# Reading substitutions in a nanobody against ubiquitin carboxyl-hydrolase

The target, ubiquitin carboxyl-hydrolase: MSDTKRKTGRPSKYSDEMAENICEKIANGRSLRSICAEDGMPTTSTVCKWLIENKEFSEQYARARDKQADYFAEEIIEIADSAEAESAAVAKAKLQIDARKWAASKIAPKKYGDKVEQQITGNLAIQADVKLSDLFLSDEE

The starting nanobody, numbered sequentially rather than by an antibody scheme: QLQLVESGGGLVQAGGSMRLSCAASRNIILYIMGWHRQAPGKQRELVAKIFLDATLYADSVKGRFTISRDNTKNTVYLQMNSLKVEDTAVYYCAARDVNTGEDYWGQGTQVTVSS

All structures and binding changes here are computed predictions, not measurements.

## 1. R96N

Problem: Is R96N, in the binder's CDR3, tolerated without loss of predicted affinity?

Solution: Yes, predicted affinity is about unchanged. Arg96 hydrogen-bonds to target Ser58 but lies near the positive charge of target Lys55. Asn96 makes no lasting contact, and the binder shifts. Losing a bond and relieving a repulsion may roughly cancel. The starting design remains the reference, meaning the best so far, on which each mutant is built.

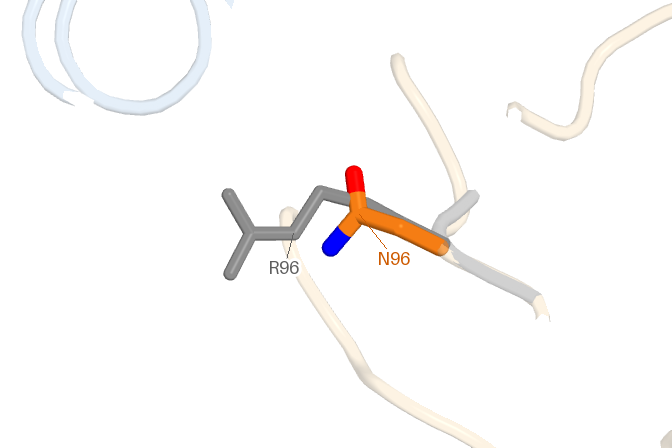
R96N, with the old binder laid onto the new pose, the old side chain gray and the new one orange; target residues, blue in close-ups, are too distant to appear here. These views use one predicted model apiece and draw its polar contacts as dashes; only those that persist from model to model count as bonds in the text.

## 2. F51V and A54V

Problem: Weaker or stronger in the model: the binder with F51V and A54V in CDR2?

Solution: Weaker, as modelled. Phe51 rests against Cys48, Leu51 and Ile52 on a target helix, and Ala54 against target Cys48 and Lys49. The mutant cannot be placed reliably. Valine may be too short at 51 or too bulky at 54, but the pair does not tell us which. Neither is kept.

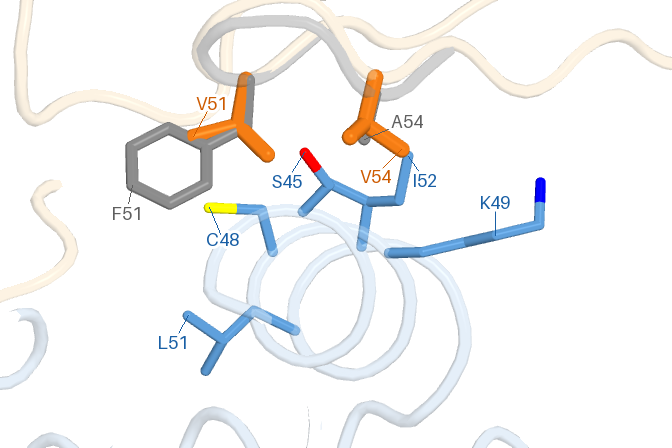
F51V and A54V laid onto the earlier pose, beside target Ser45, Cys48, Lys49, Leu51 and Ile52.

## 3. I29F

Problem: How should the CDR1 mutant I29F rank against the reference in predicted binding?

Solution: Level with it. Neither isoleucine nor phenylalanine touches the target consistently here, so the larger ring presumably has nothing to bury against. Ile29 stays.

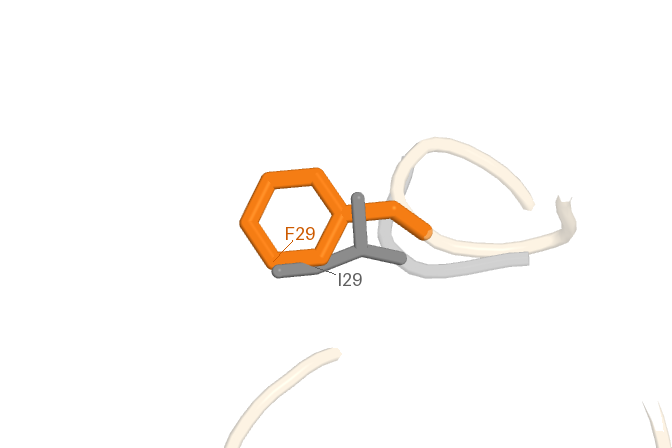
I29F, with no target residue near enough to draw.

## 4. I32R

Problem: Can CDR1 accept I32R without losing predicted affinity?

Solution: No, predicted affinity falls. Ile32 lies against target Leu51 and Ile52, whereas the arginine mutant has no dependable pose. A long, charged side chain probably suits this hydrophobic patch poorly, since burying a charge without a partner is costly. Ile32 stays.

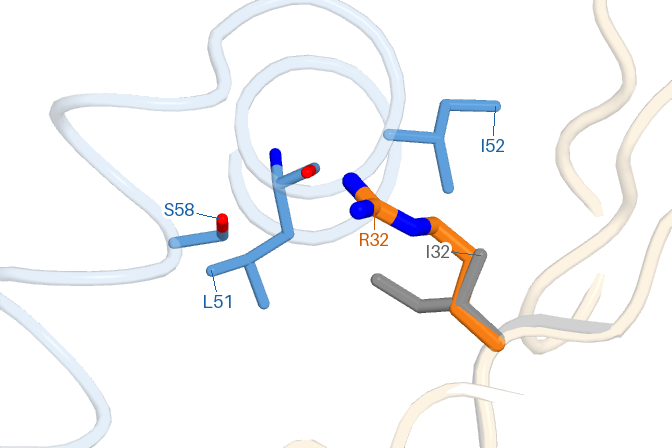
I32R laid onto the earlier pose, near target Leu51, Ile52 and Ser58.

## 5. N99W

Problem: Is the binder with N99W in CDR3 expected to be weaker or stronger?

Solution: It is expected to be weaker. Asn99 fits against target Arg65 and Ile107, and with tryptophan the binder's placement becomes uncertain. The site may prefer a compact polar side chain, though no reliable new contacts confirm this. The reference is unchanged.

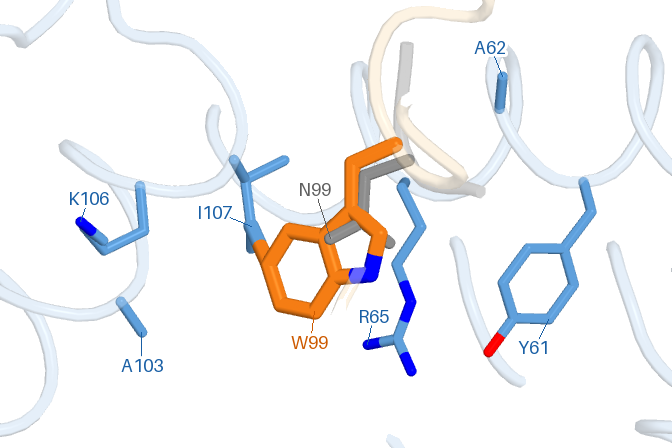
N99W among target Tyr61, Ala62, Arg65, Lys106 and Ile107.

## 6. A54D

Problem: Where does the CDR2 mutant A54D rank against the reference in modelled binding?

Solution: Below it. The methyl group of Ala54 tucks against target Cys48 and Lys49, and the aspartate mutant yields no trustworthy pose. A nearby lysine does not guarantee a salt bridge. Space may be tight here, which would also fit the earlier mutant containing A54V. Ala54 stays.

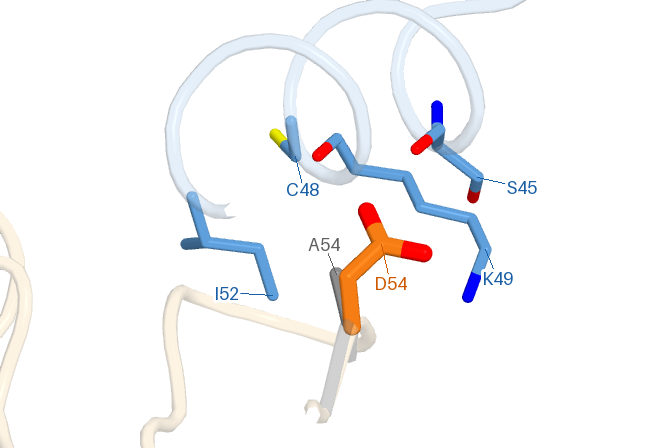
A54D laid onto the earlier pose, beside target Ser45, Cys48, Lys49 and Ile52.

## 7. F51M and T100R

Problem: Are F51M in CDR2 and T100R in CDR3 tolerated without loss of computed affinity?

Solution: Yes, computed affinity is about the same. In a shifted pose, Met51 still meets target Cys48 and Leu51 but loses Ile52. Binder Thr100 only grazes target Ala62 and Ile107, while Arg100 hydrogen-bonds to the backbone of target Lys106. A loss and a gain may offset each other, or both may matter little. Neither substitution is carried forward.

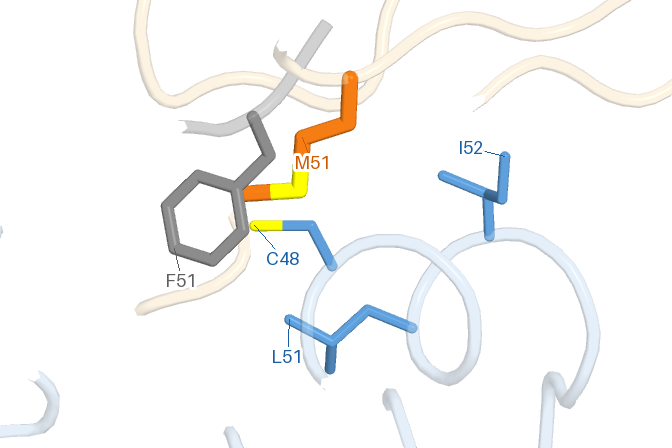
F51M beside target Cys48, Leu51 and Ile52.

## 8. F51Y

Problem: Weaker or stronger by prediction: the binder with F51Y?

Solution: Neither, by prediction. Like phenylalanine, tyrosine covers target Cys48, Leu51 and Ile52, and its hydroxyl adds no evident bond. Together with the methionine mutant, this suggests that the position accepts several large, mostly nonpolar side chains. Phe51 stays.

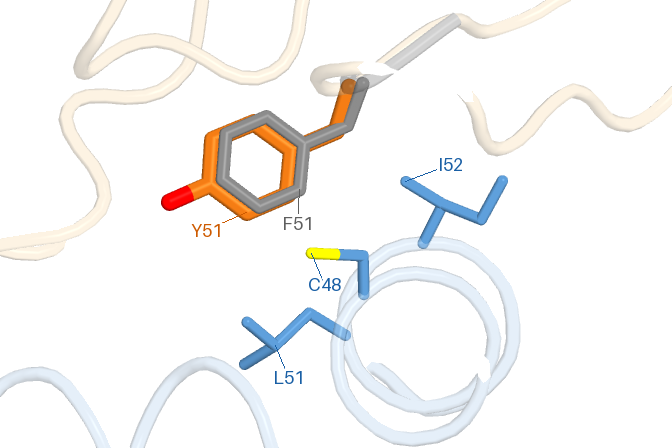
F51Y beside target Cys48, Leu51 and Ile52.

## 9. G101R

Problem: How should the CDR3 mutant G101R rank against the reference in predicted binding?

Solution: Above it. Gly101 hardly reaches target Ala62. Arg101 lies along target Ser58, Glu59 and Ala62, hydrogen-bonding to the serine and forming a salt bridge with the glutamate. Its length and positive charge probably explain the gain.

Elsewhere, binder Thr100 now meets target Pro109, binder Ile32 leaves target Leu51, and binder Arg96 loses both its bond to target Ser58 and its closeness to target Lys55. This mutant becomes the reference.

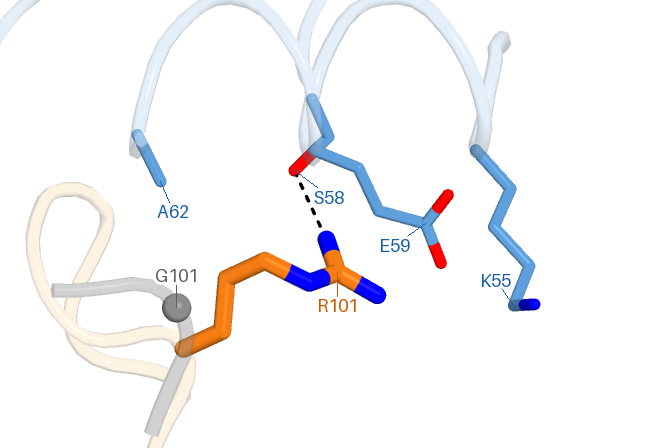
G101R with target Lys55, Ser58, Glu59 and Ala62.

## 10. L52E and N99H

Problem: Does predicted affinity withstand L52E in CDR2 together with N99H in CDR3?

Solution: No, the predicted loss is large. Glu52 touches target Cys48 as leucine does, while His99 keeps target Arg65 but loses Ile107. The binder shifts, and its Asp53 no longer rests against target Ser45. A charge beside the cysteine, a poorer fit at 99, or both could be responsible. Neither is kept.

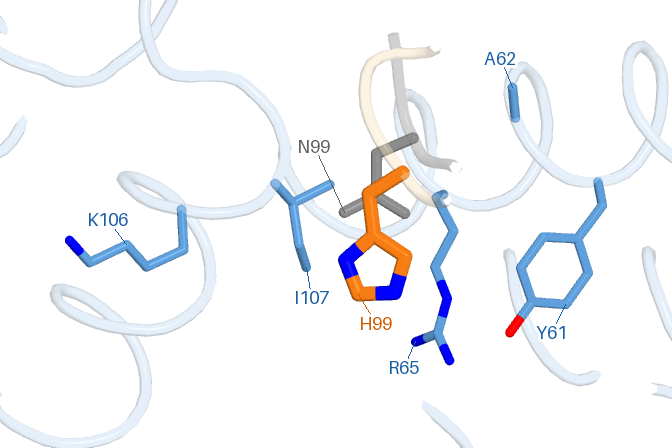
N99H among target Tyr61, Ala62, Arg65, Lys106 and Ile107.

## 11. K49M

Problem: Weaker or stronger in the model: the binder with K49M in its CDR2?

Solution: Far weaker, as modelled. Binder Lys49 donates a hydrogen bond to the backbone of target Ile52. Methionine is similar in size but cannot donate that bond, and the mutant finds no reliable pose. The bond may therefore help anchor the binder, which keeps its lysine.

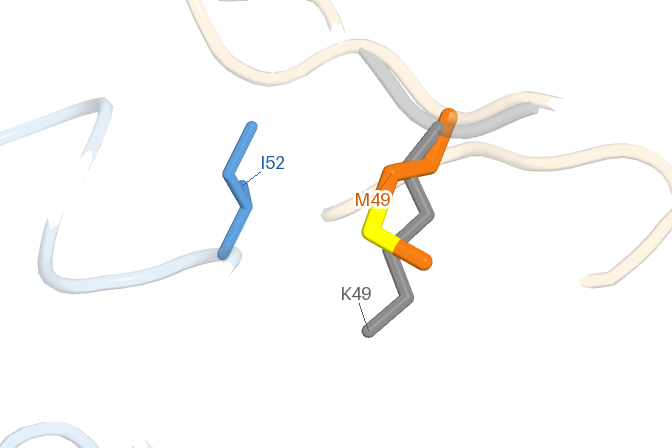
K49M laid onto the earlier pose, next to target Ile52.

## 12. K49R and R101N

Problem: Where does the binder with K49R and R101N rank in computed binding?

Solution: Below the reference. Arg49 preserves the backbone bond to target Ile52 and also leans on that residue. Asn101 still touches target Glu59 but lacks arginine's salt bridge and its contacts with target Ser58 and Ala62.

Binder Asp53 and Thr100 lose target Ser45 and Pro109 respectively, although binder Ile32 regains target Leu51 and binder Glu102 pairs with target Lys110. The losses at 101 are a plausible cause, but neither substitution is tested alone. The reference stands.

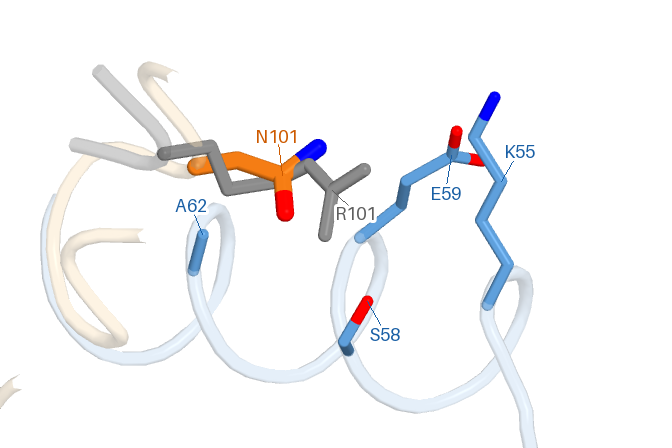
R101N with target Lys55, Ser58, Glu59 and Ala62.

## 13. L52M and T55D

Problem: Are L52M and T55D, both in CDR2, tolerated without loss of predicted affinity?

Solution: Yes, and predicted affinity even improves. Met52 takes over leucine's contact with target Cys48. Thr55 brushes target Ile52, and Asp55 only brushes target Lys49 and Ile52. The pose moves, but these similar contacts do not explain the gain, and neither substitution can be credited alone. Both enter the reference.

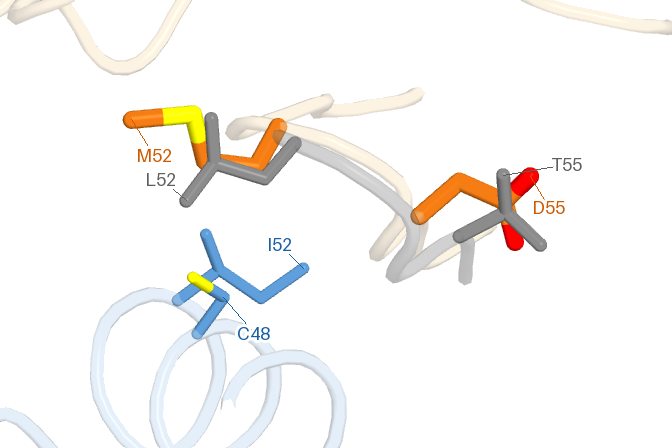
L52M and T55D near target Cys48 and Ile52.

## 14. V98I and N99I

Problem: Should V98I with N99I, in CDR3, make modelled binding weaker or stronger?

Solution: Much weaker, in the model. In the reference, Val98 sits against target Leu51 and Tyr61, and Asn99 against target Arg65 and Ile107. The mutant's placement is uncertain. Extra bulk at 98 or loss of the polar amide at 99 could be at fault. Neither substitution is kept.

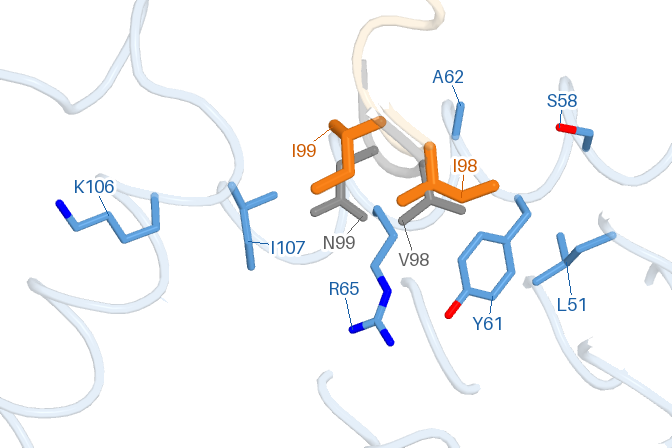
V98I and N99I among target Leu51, Tyr61, Arg65, Ile107 and their neighbours.

## 15. L30D

Problem: How should the CDR1 mutant L30D rank against the reference in predicted binding?

Solution: Above it. Leu30 has no stable partner, whereas Asp30 forms a salt bridge with target Arg65. Binder Asn99 gains a hydrogen bond to the same arginine. These polar links appear to outweigh the packing lost between binder Leu56 and target Ile52 and Glu53, and between binder Val98 and target Leu51. L30D joins the reference.

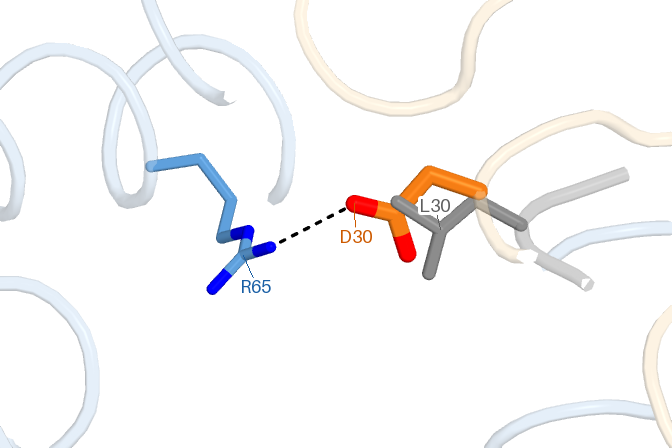
L30D with target Arg65.

## 16. R96Q and E102W

Problem: Can CDR3 take R96Q and E102W without losing computed affinity?

Solution: No, computed affinity drops sharply. Arg96 by now only skims target Leu137, and Gln96 has no lasting contact. Glu102 forms a salt bridge with target Lys110, which Trp102 merely lies against. As the pose shifts, packing against target Ile52 passes from binder Lys49 to binder Phe51.

Since R96N is neutral in the starting design, the lost salt bridge is the likelier cause, though this pair does not isolate it. The reference stands.

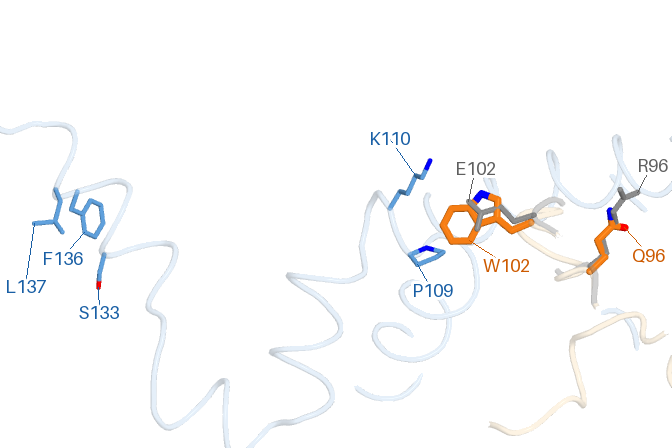
R96Q and E102W with target Pro109, Lys110, Ser133, Phe136 and Leu137.

## 17. K49Q

Problem: Weaker or stronger by prediction: the binder with K49Q?

Solution: Far weaker, by prediction. Gln49 still touches target Ile52 but lacks lysine's hydrogen bond to its backbone. The binder moves, bringing its Phe51 and Leu56 against target Ile52 and breaking the salt bridge between its Glu102 and target Lys110. As with K49M, the result suggests that nonpolar contact cannot replace the backbone bond. Binder Lys49 stays.

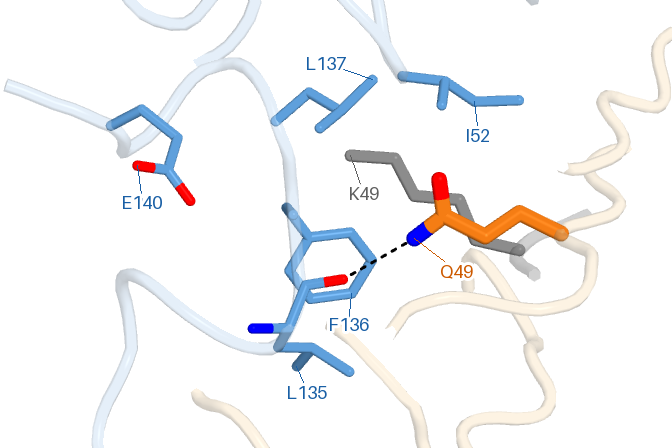
K49Q with target Ile52, Leu135, Phe136, Leu137 and Glu140.

## What this target wants from a binder

The best design carries L30D, L52M, T55D and G101R. Its predicted binding ranks far above that of the start, and its interface is modelled with confidence.

Its sequence: QLQLVESGGGLVQAGGSMRLSCAASRNIIDYIMGWHRQAPGKQRELVAKIFMDADLYADSVKGRFTISRDNTKNTVYLQMNSLKVEDTAVYYCAARDVNTREDYWGQGTQVTVSS

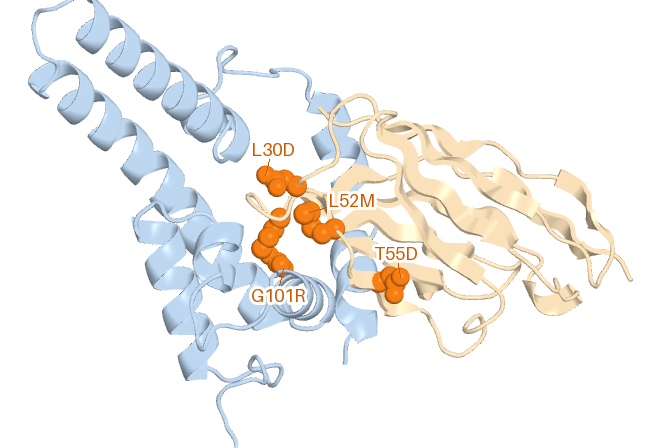
The whole final complex, with the target pale blue, the binder pale orange and the side chains that differ from the start as orange spheres.

Around target Cys48, Leu51 and Ile52, the predictions favor nonpolar binder side chains: isoleucine at 32, a large residue such as phenylalanine or tyrosine at 51, and small alanine at 54. Binder Met52 and Asp55 are supported only as a pair. Binder position 49 appears to need a donor that reaches the backbone of target Ile52, with lysine the best-supported choice. Binder Asp53 adds a hydrogen bond to target Ser45.

Beyond that patch, the predictions favor complementary charges: binder Asp30 for target Arg65, binder Arg101 for target Glu59 and, less directly tested, binder Glu102 for target Lys110. They also favor compact, polar Asn99 against target Arg65 and Ile107, while its neighbour Thr100 rests on target Pro109.

The predictions argue against arginine at binder position 32, aspartate at 54, and methionine or glutamine at 49. They also suggest avoiding bulkier or more hydrophobic residues at 99, where every mutant tried ranks lower, although only tryptophan is tested alone.